Biochemist: This site on an Intestinimonas response regulator transcription factor mixes acidic and basic side chains with exposed nonpolar ones, across helices and loops. How does a nanobody cover the greasy parts while accommodating the charges?

The target is: MSVLYAKLMALIKRNQRNVLAGDRMEAGGITLDLARQKAFTEKREITLTPKEFALLRCLMQNKNMVMSREQLLIKCWGYDYEGESRAVDTHIKRLREKLGEHAACIKTVIKAGYRLEG

The starting nanobody is: QVQLQESGGGLVQAGGSLRLSCAGSGRSFSTYAIAWFRQAPGKEREFVSSIMSRGGRTVYRDSVKGRFTIARDNAANAVYLQMNSLKPEDTAVYYCAAFKRGSSSDYWGQGTQVTVSS

Predicted structure:
């Protein structure tokens, strides 16, 4: 009884883990858990606002590609946003402060935007 | 889902004009912001222009302001980029892309070549 049940639960858990594996992103020592909306540097959780999380996710989704300020505005703020594109720069600064030593993975590409490297 | 197809590229002399079309298919095309990007060989992909899904707000990179006009026809599921006063520096593959706030999926066309001869 318990041996068969334990085997079945291990298979179910492994399958559930495989389904959730697509909800994780890793780059440059940073981990995002998309299902839980949590971010980690190595193994330590970092607390991000919803906009900071969305910005980091967007950069990681497009790892090694330059993301323009306008592209980031559209994806993170949407068409309801009436503020200036400087909001991106401000949030990048806040995100870098929270990432600490891992902030080095976010590069400024002068006159073009930002790129996450990892 | 959204599928995008660019057309209207070609060879043109400096000072000439081209009109690029981005034809969308799929039910929700009108709900996406549409943007044009371009990429010259050996260079980073760069933002050219965008038009929002709501309100029709447009954005242009500085170097194309006054020369390029983006327009949207939701009845035709299409976005257009009118490119006037073309310069050799405008030579690139032009891509249209669809973005929506909070979406994990972006949609890109295959690109259309624009070549401006001096």

Structural biologist: We can compare each mutant with the parent sequence, meaning the best design so far. All complexes here are computed models, so every binding outcome is a prediction rather than a measurement. Numbering is sequential along each chain, with no antibody scheme.

Biochemist: What does S50D do in the binder's CDR2?

Structural biologist: It is expected to hurt. S50 only grazes target I74, and the mutant cannot be placed reliably. Repulsion from nearby target E70 is a plausible cause.

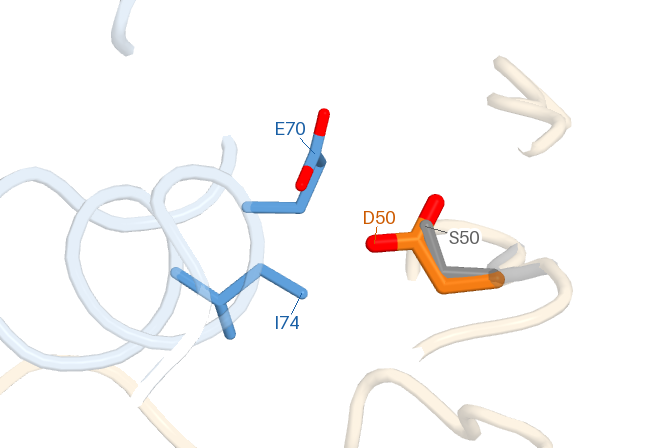
S50D is overlaid on the parent's pose near target E70 and I74, with the old side chain gray, the new one orange and target residues blue. Each close-up shows one of several predicted models, with close polar atoms joined by dashes; the text follows the consensus of the predictions, so the two can differ.

Biochemist: And G102L, in CDR3?

Structural biologist: Predicted binding is about the same, so the parent sequence stays. Glycine makes a backbone-to-backbone hydrogen bond with target K75, while leucine has no lasting contact. The contacts don't explain why that loss is tolerated.

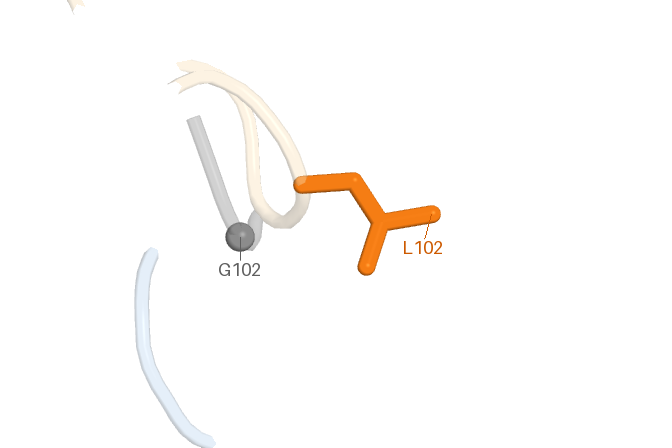
G102L is shown with the old binder overlaid on the new pose and no target residue near enough to draw.

Biochemist: What about its neighbor, S103F?

Structural biologist: This mutant is expected to be a stronger binder and becomes the parent sequence. Serine merely brushes target K75. Phenylalanine lies against A54, R57 and C58 on a target helix, with a backbone hydrogen bond to Q61. The ring probably covers nonpolar surface that serine cannot reach. Binder A33 also gains packing on target Y79, although binder R101 leaves target W77.

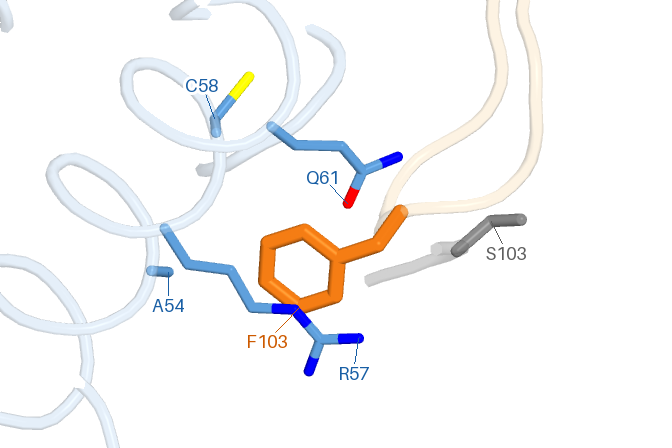
S103F is shown with target A54, R57, C58 and Q61.

Biochemist: How does F99L fare, earlier in CDR3?

Structural biologist: It is expected to help, and it is carried forward. Leucine touches target Q71 and I74 just as phenylalanine does, so those contacts don't explain the gain. A smaller side chain may let the surfaces settle together, since binder S50 now meets target E70 and binder R101 regains target W77.

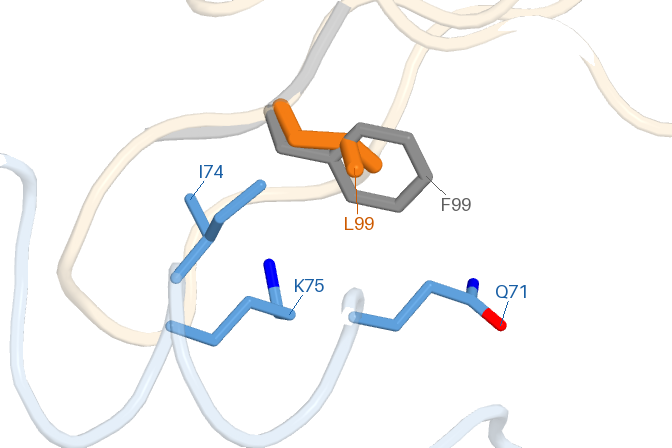
F99L is shown with target Q71, I74 and K75.

Biochemist: With S103F/F99L in place, what does G102Y do?

Structural biologist: It is expected to make little difference and is not kept. Tyrosine preserves the backbone-to-backbone bond with target K75, but its ring finds no steady partner.

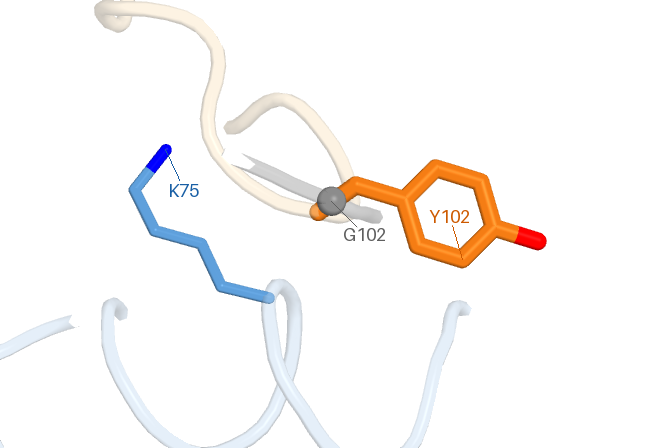
G102Y is shown beside target K75.

Biochemist: What about K100W in the same loop?

Structural biologist: That mutant is expected to be a weaker binder. Lysine rests against target Y79, whereas tryptophan trades that packing for a backbone hydrogen bond to target K75. Binder A33 loses target I74, and binder R101 moves from target W77 to Y79, suggesting that the bulky ring disturbs its neighbors.

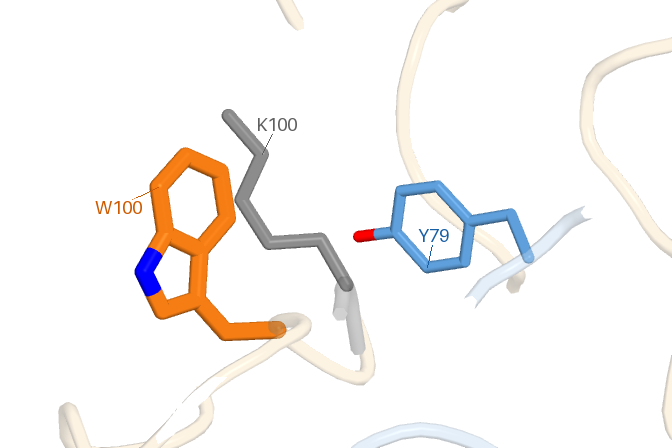
K100W is shown near target Y79, with the old binder overlaid on the new pose.

Biochemist: And F103R?

Structural biologist: It is expected to hurt. Contacts with target A54, R57 and Q61 give way to a backbone hydrogen bond with K75, and the binder shifts, separating its S50 from target E70. A positive side chain probably suits this patch poorly, given its nonpolar surface and the arginine already there.

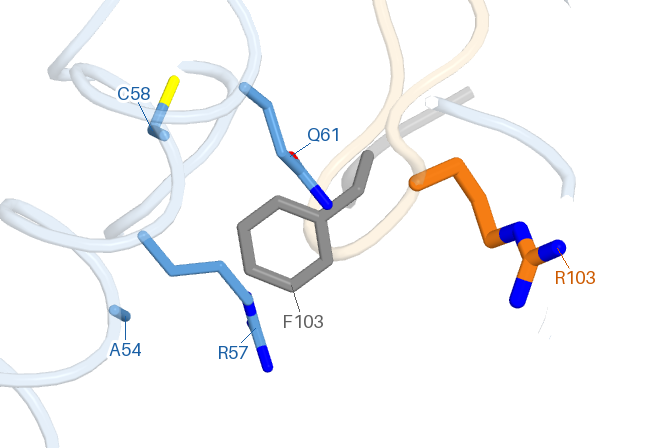
F103R is shown with target A54, R57, C58 and Q61.

Biochemist: What happens on returning to serine with F103S?

Structural biologist: A weaker binder is expected, so F103 stays. Serine also exchanges the contacts with target A54, R57 and Q61 for a backbone bond to K75. Because serine is neutral, this points to the missing ring as a cost in itself.

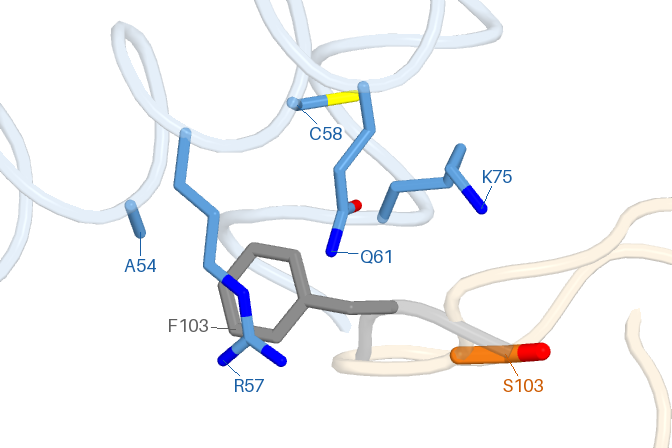
F103S is shown with target A54, R57, C58, Q61 and K75.

Biochemist: What does R101P do to CDR3?

Structural biologist: It is expected to help, and it joins the parent sequence. Arginine contacts target W77 and G78 but sits near the like charge of target K51. Proline nestles against target Y79 instead, while backbone hydrogen bonds form from binder A33 to target Y79 and from binder K100 to target K75. Charge relief, new packing and a stiffer loop could all contribute, and this mutation doesn't separate them.

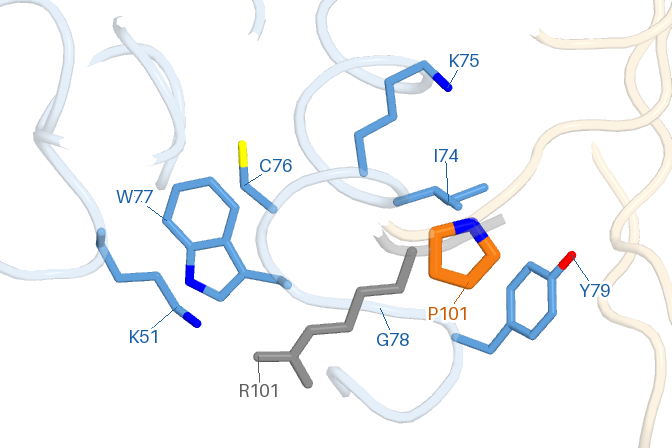
R101P is shown with target K51, I74, K75, C76, W77, G78 and Y79.

Biochemist: How does F103S fare now that P101 is present?

Structural biologist: It is expected to be a far weaker binder. Serine hydrogen-bonds to target K75 but gives up A54, R57, C58 and Q61, and binder framework residue E44 loses target V66. The new polar contacts apparently cannot replace the ring's packing.

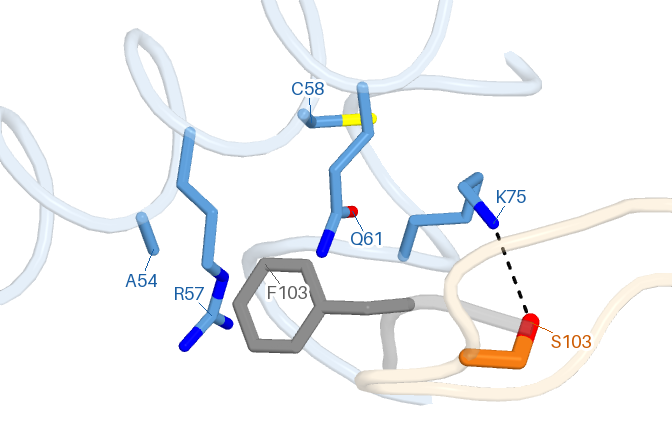
F103S is shown beside target A54, R57, C58, Q61 and K75.

Biochemist: Back in CDR2, what about S53W?

Structural biologist: That mutation is expected to hurt. Serine scarcely reaches target Y79, while tryptophan presses against I74 and Y79. However, binder A33 and M52 lose their own contacts with that tyrosine, so the large ring seems to displace useful interactions.

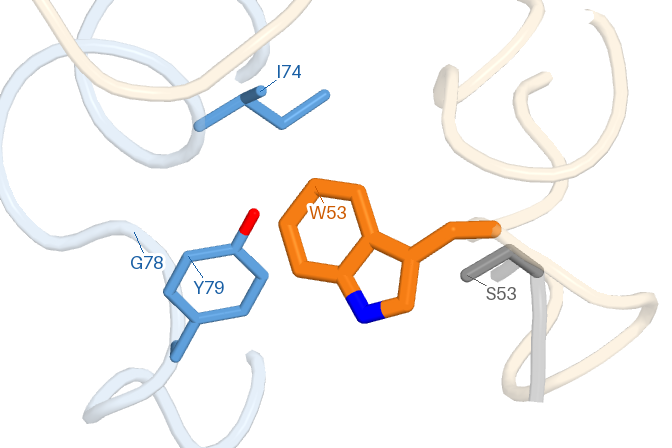
S53W is shown with target I74, G78 and Y79.

Biochemist: And G102S in CDR3?

Structural biologist: No real change is expected, and glycine stays. Serine still makes a backbone hydrogen bond to target K75, although binder K100 loses its own. As with leucine and tyrosine, the side chain here seems to matter little.

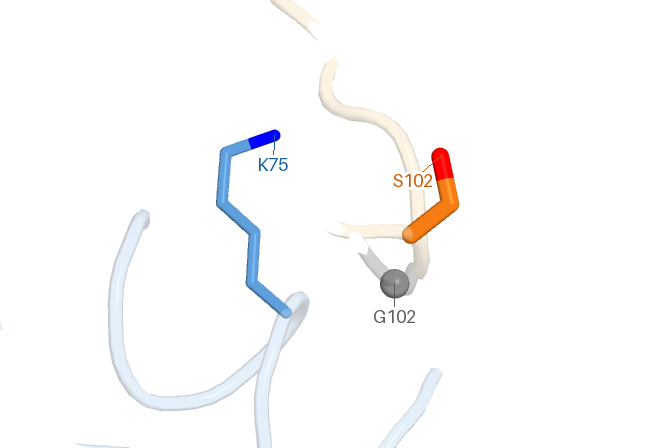
G102S is shown beside target K75.

Biochemist: What does R54T do in CDR2?

Structural biologist: It is expected to be roughly neutral and is not adopted. Arginine forms a salt bridge with target D80, and threonine has no persistent contact. The bridge may be worth little, as is common when water competes for the charges.

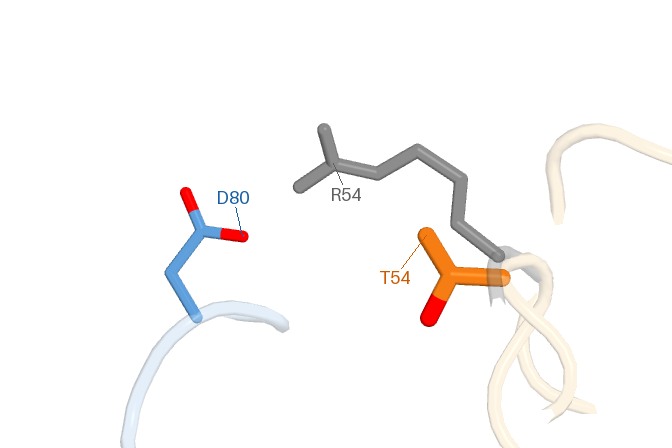
R54T is shown beside target D80.

Biochemist: How about S53A next door?

Structural biologist: Predicted binding is essentially unchanged, so serine remains. Its glancing contact with target Y79 disappears, as does binder M52's packing there. The hydroxyl appears dispensable.

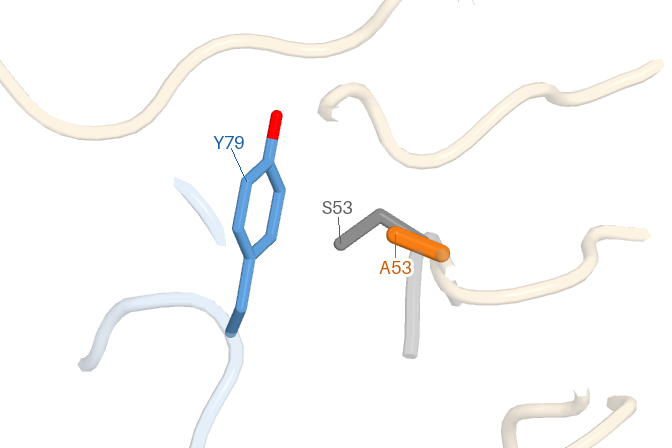
S53A is shown beside target Y79.

Biochemist: What about S50E?

Structural biologist: It is expected to hurt badly. In this parent sequence, S50 packs against target E70 and hydrogen-bonds to it. Glutamate instead puts a negative charge beside that carboxylate. The binder shifts, its F37 losing target S68 and its E44 losing target V66 and V109. Repulsion would account for both this mutant and S50D.

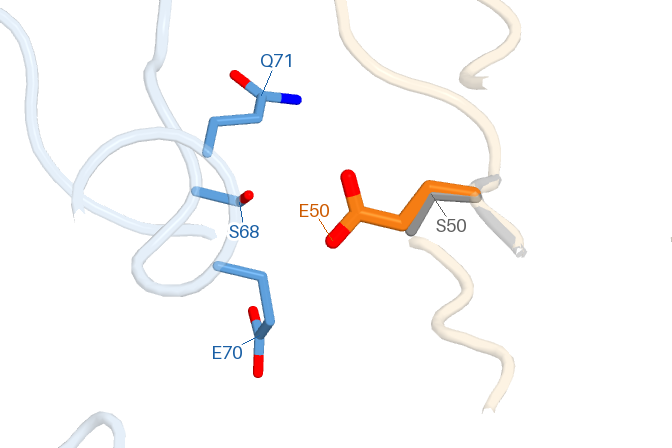
S50E is shown with target S68, E70 and Q71, with the old binder overlaid on the new pose.

Biochemist: And F103R with P101 present?

Structural biologist: A far weaker binder is expected. Arginine abandons target A54, R57, C58 and Q61 for a backbone bond to K75, and framework packing on target S68 and V66 goes too. As with serine, losing the ring is the likely cause.

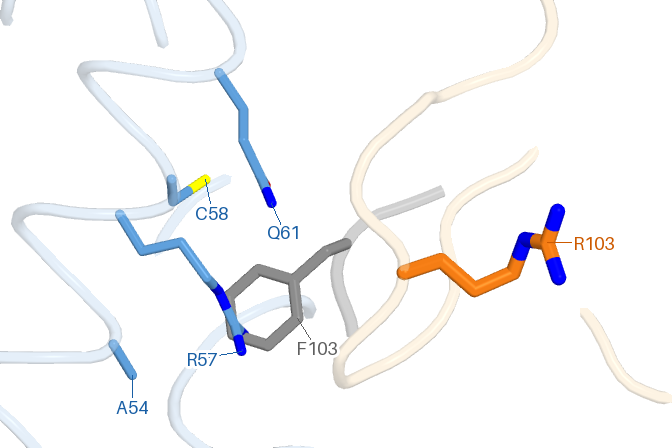
F103R is shown beside target A54, R57, C58 and Q61.

Biochemist: Which design comes out best overall?

Structural biologist: F99L/R101P/S103F, which is expected to be a far stronger binder than the starting nanobody and has a confidently modeled interface.

Its sequence is: QVQLQESGGGLVQAGGSLRLSCAGSGRSFSTYAIAWFRQAPGKEREFVSSIMSRGGRTVYRDSVKGRFTIARDNAANAVYLQMNSLKPEDTAVYYCAALKPGFSSDYWGQGTQVTVSS

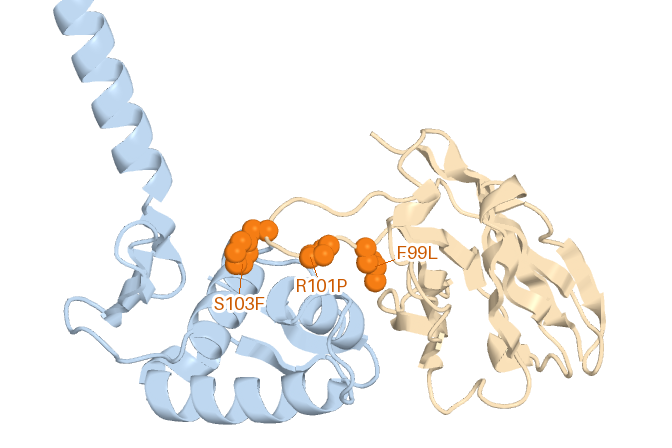
The whole final complex is shown with the target pale blue, the binder pale orange and the side chains that differ from the start as orange spheres.

Biochemist: So what does this target want from a binder?

Structural biologist: The predictions favor nonpolar packing from CDR3: phenylalanine at 103 against target A54, R57 and C58, leucine at 99 against target I74, and proline at 101 against target Y79. They also favor a small, neutral hydrogen-bonding serine at binder position 50, facing target E70.

Around these, the modeled CDR3 backbone and binder D106 hold target K75, while binder A33 and M52 cover target Y79. Framework residues F37, E44 and F47 extend the interface. No mutation tests those supporting side chains at 33, 37, 44, 47, 52 or 106.

Binder position 102 tolerates varied side chains, and the salt bridge from 54 appears optional. The predictions disfavor acidic residues at 50, tryptophan at 53 or 100, and trading the ring at 103 for serine or arginine.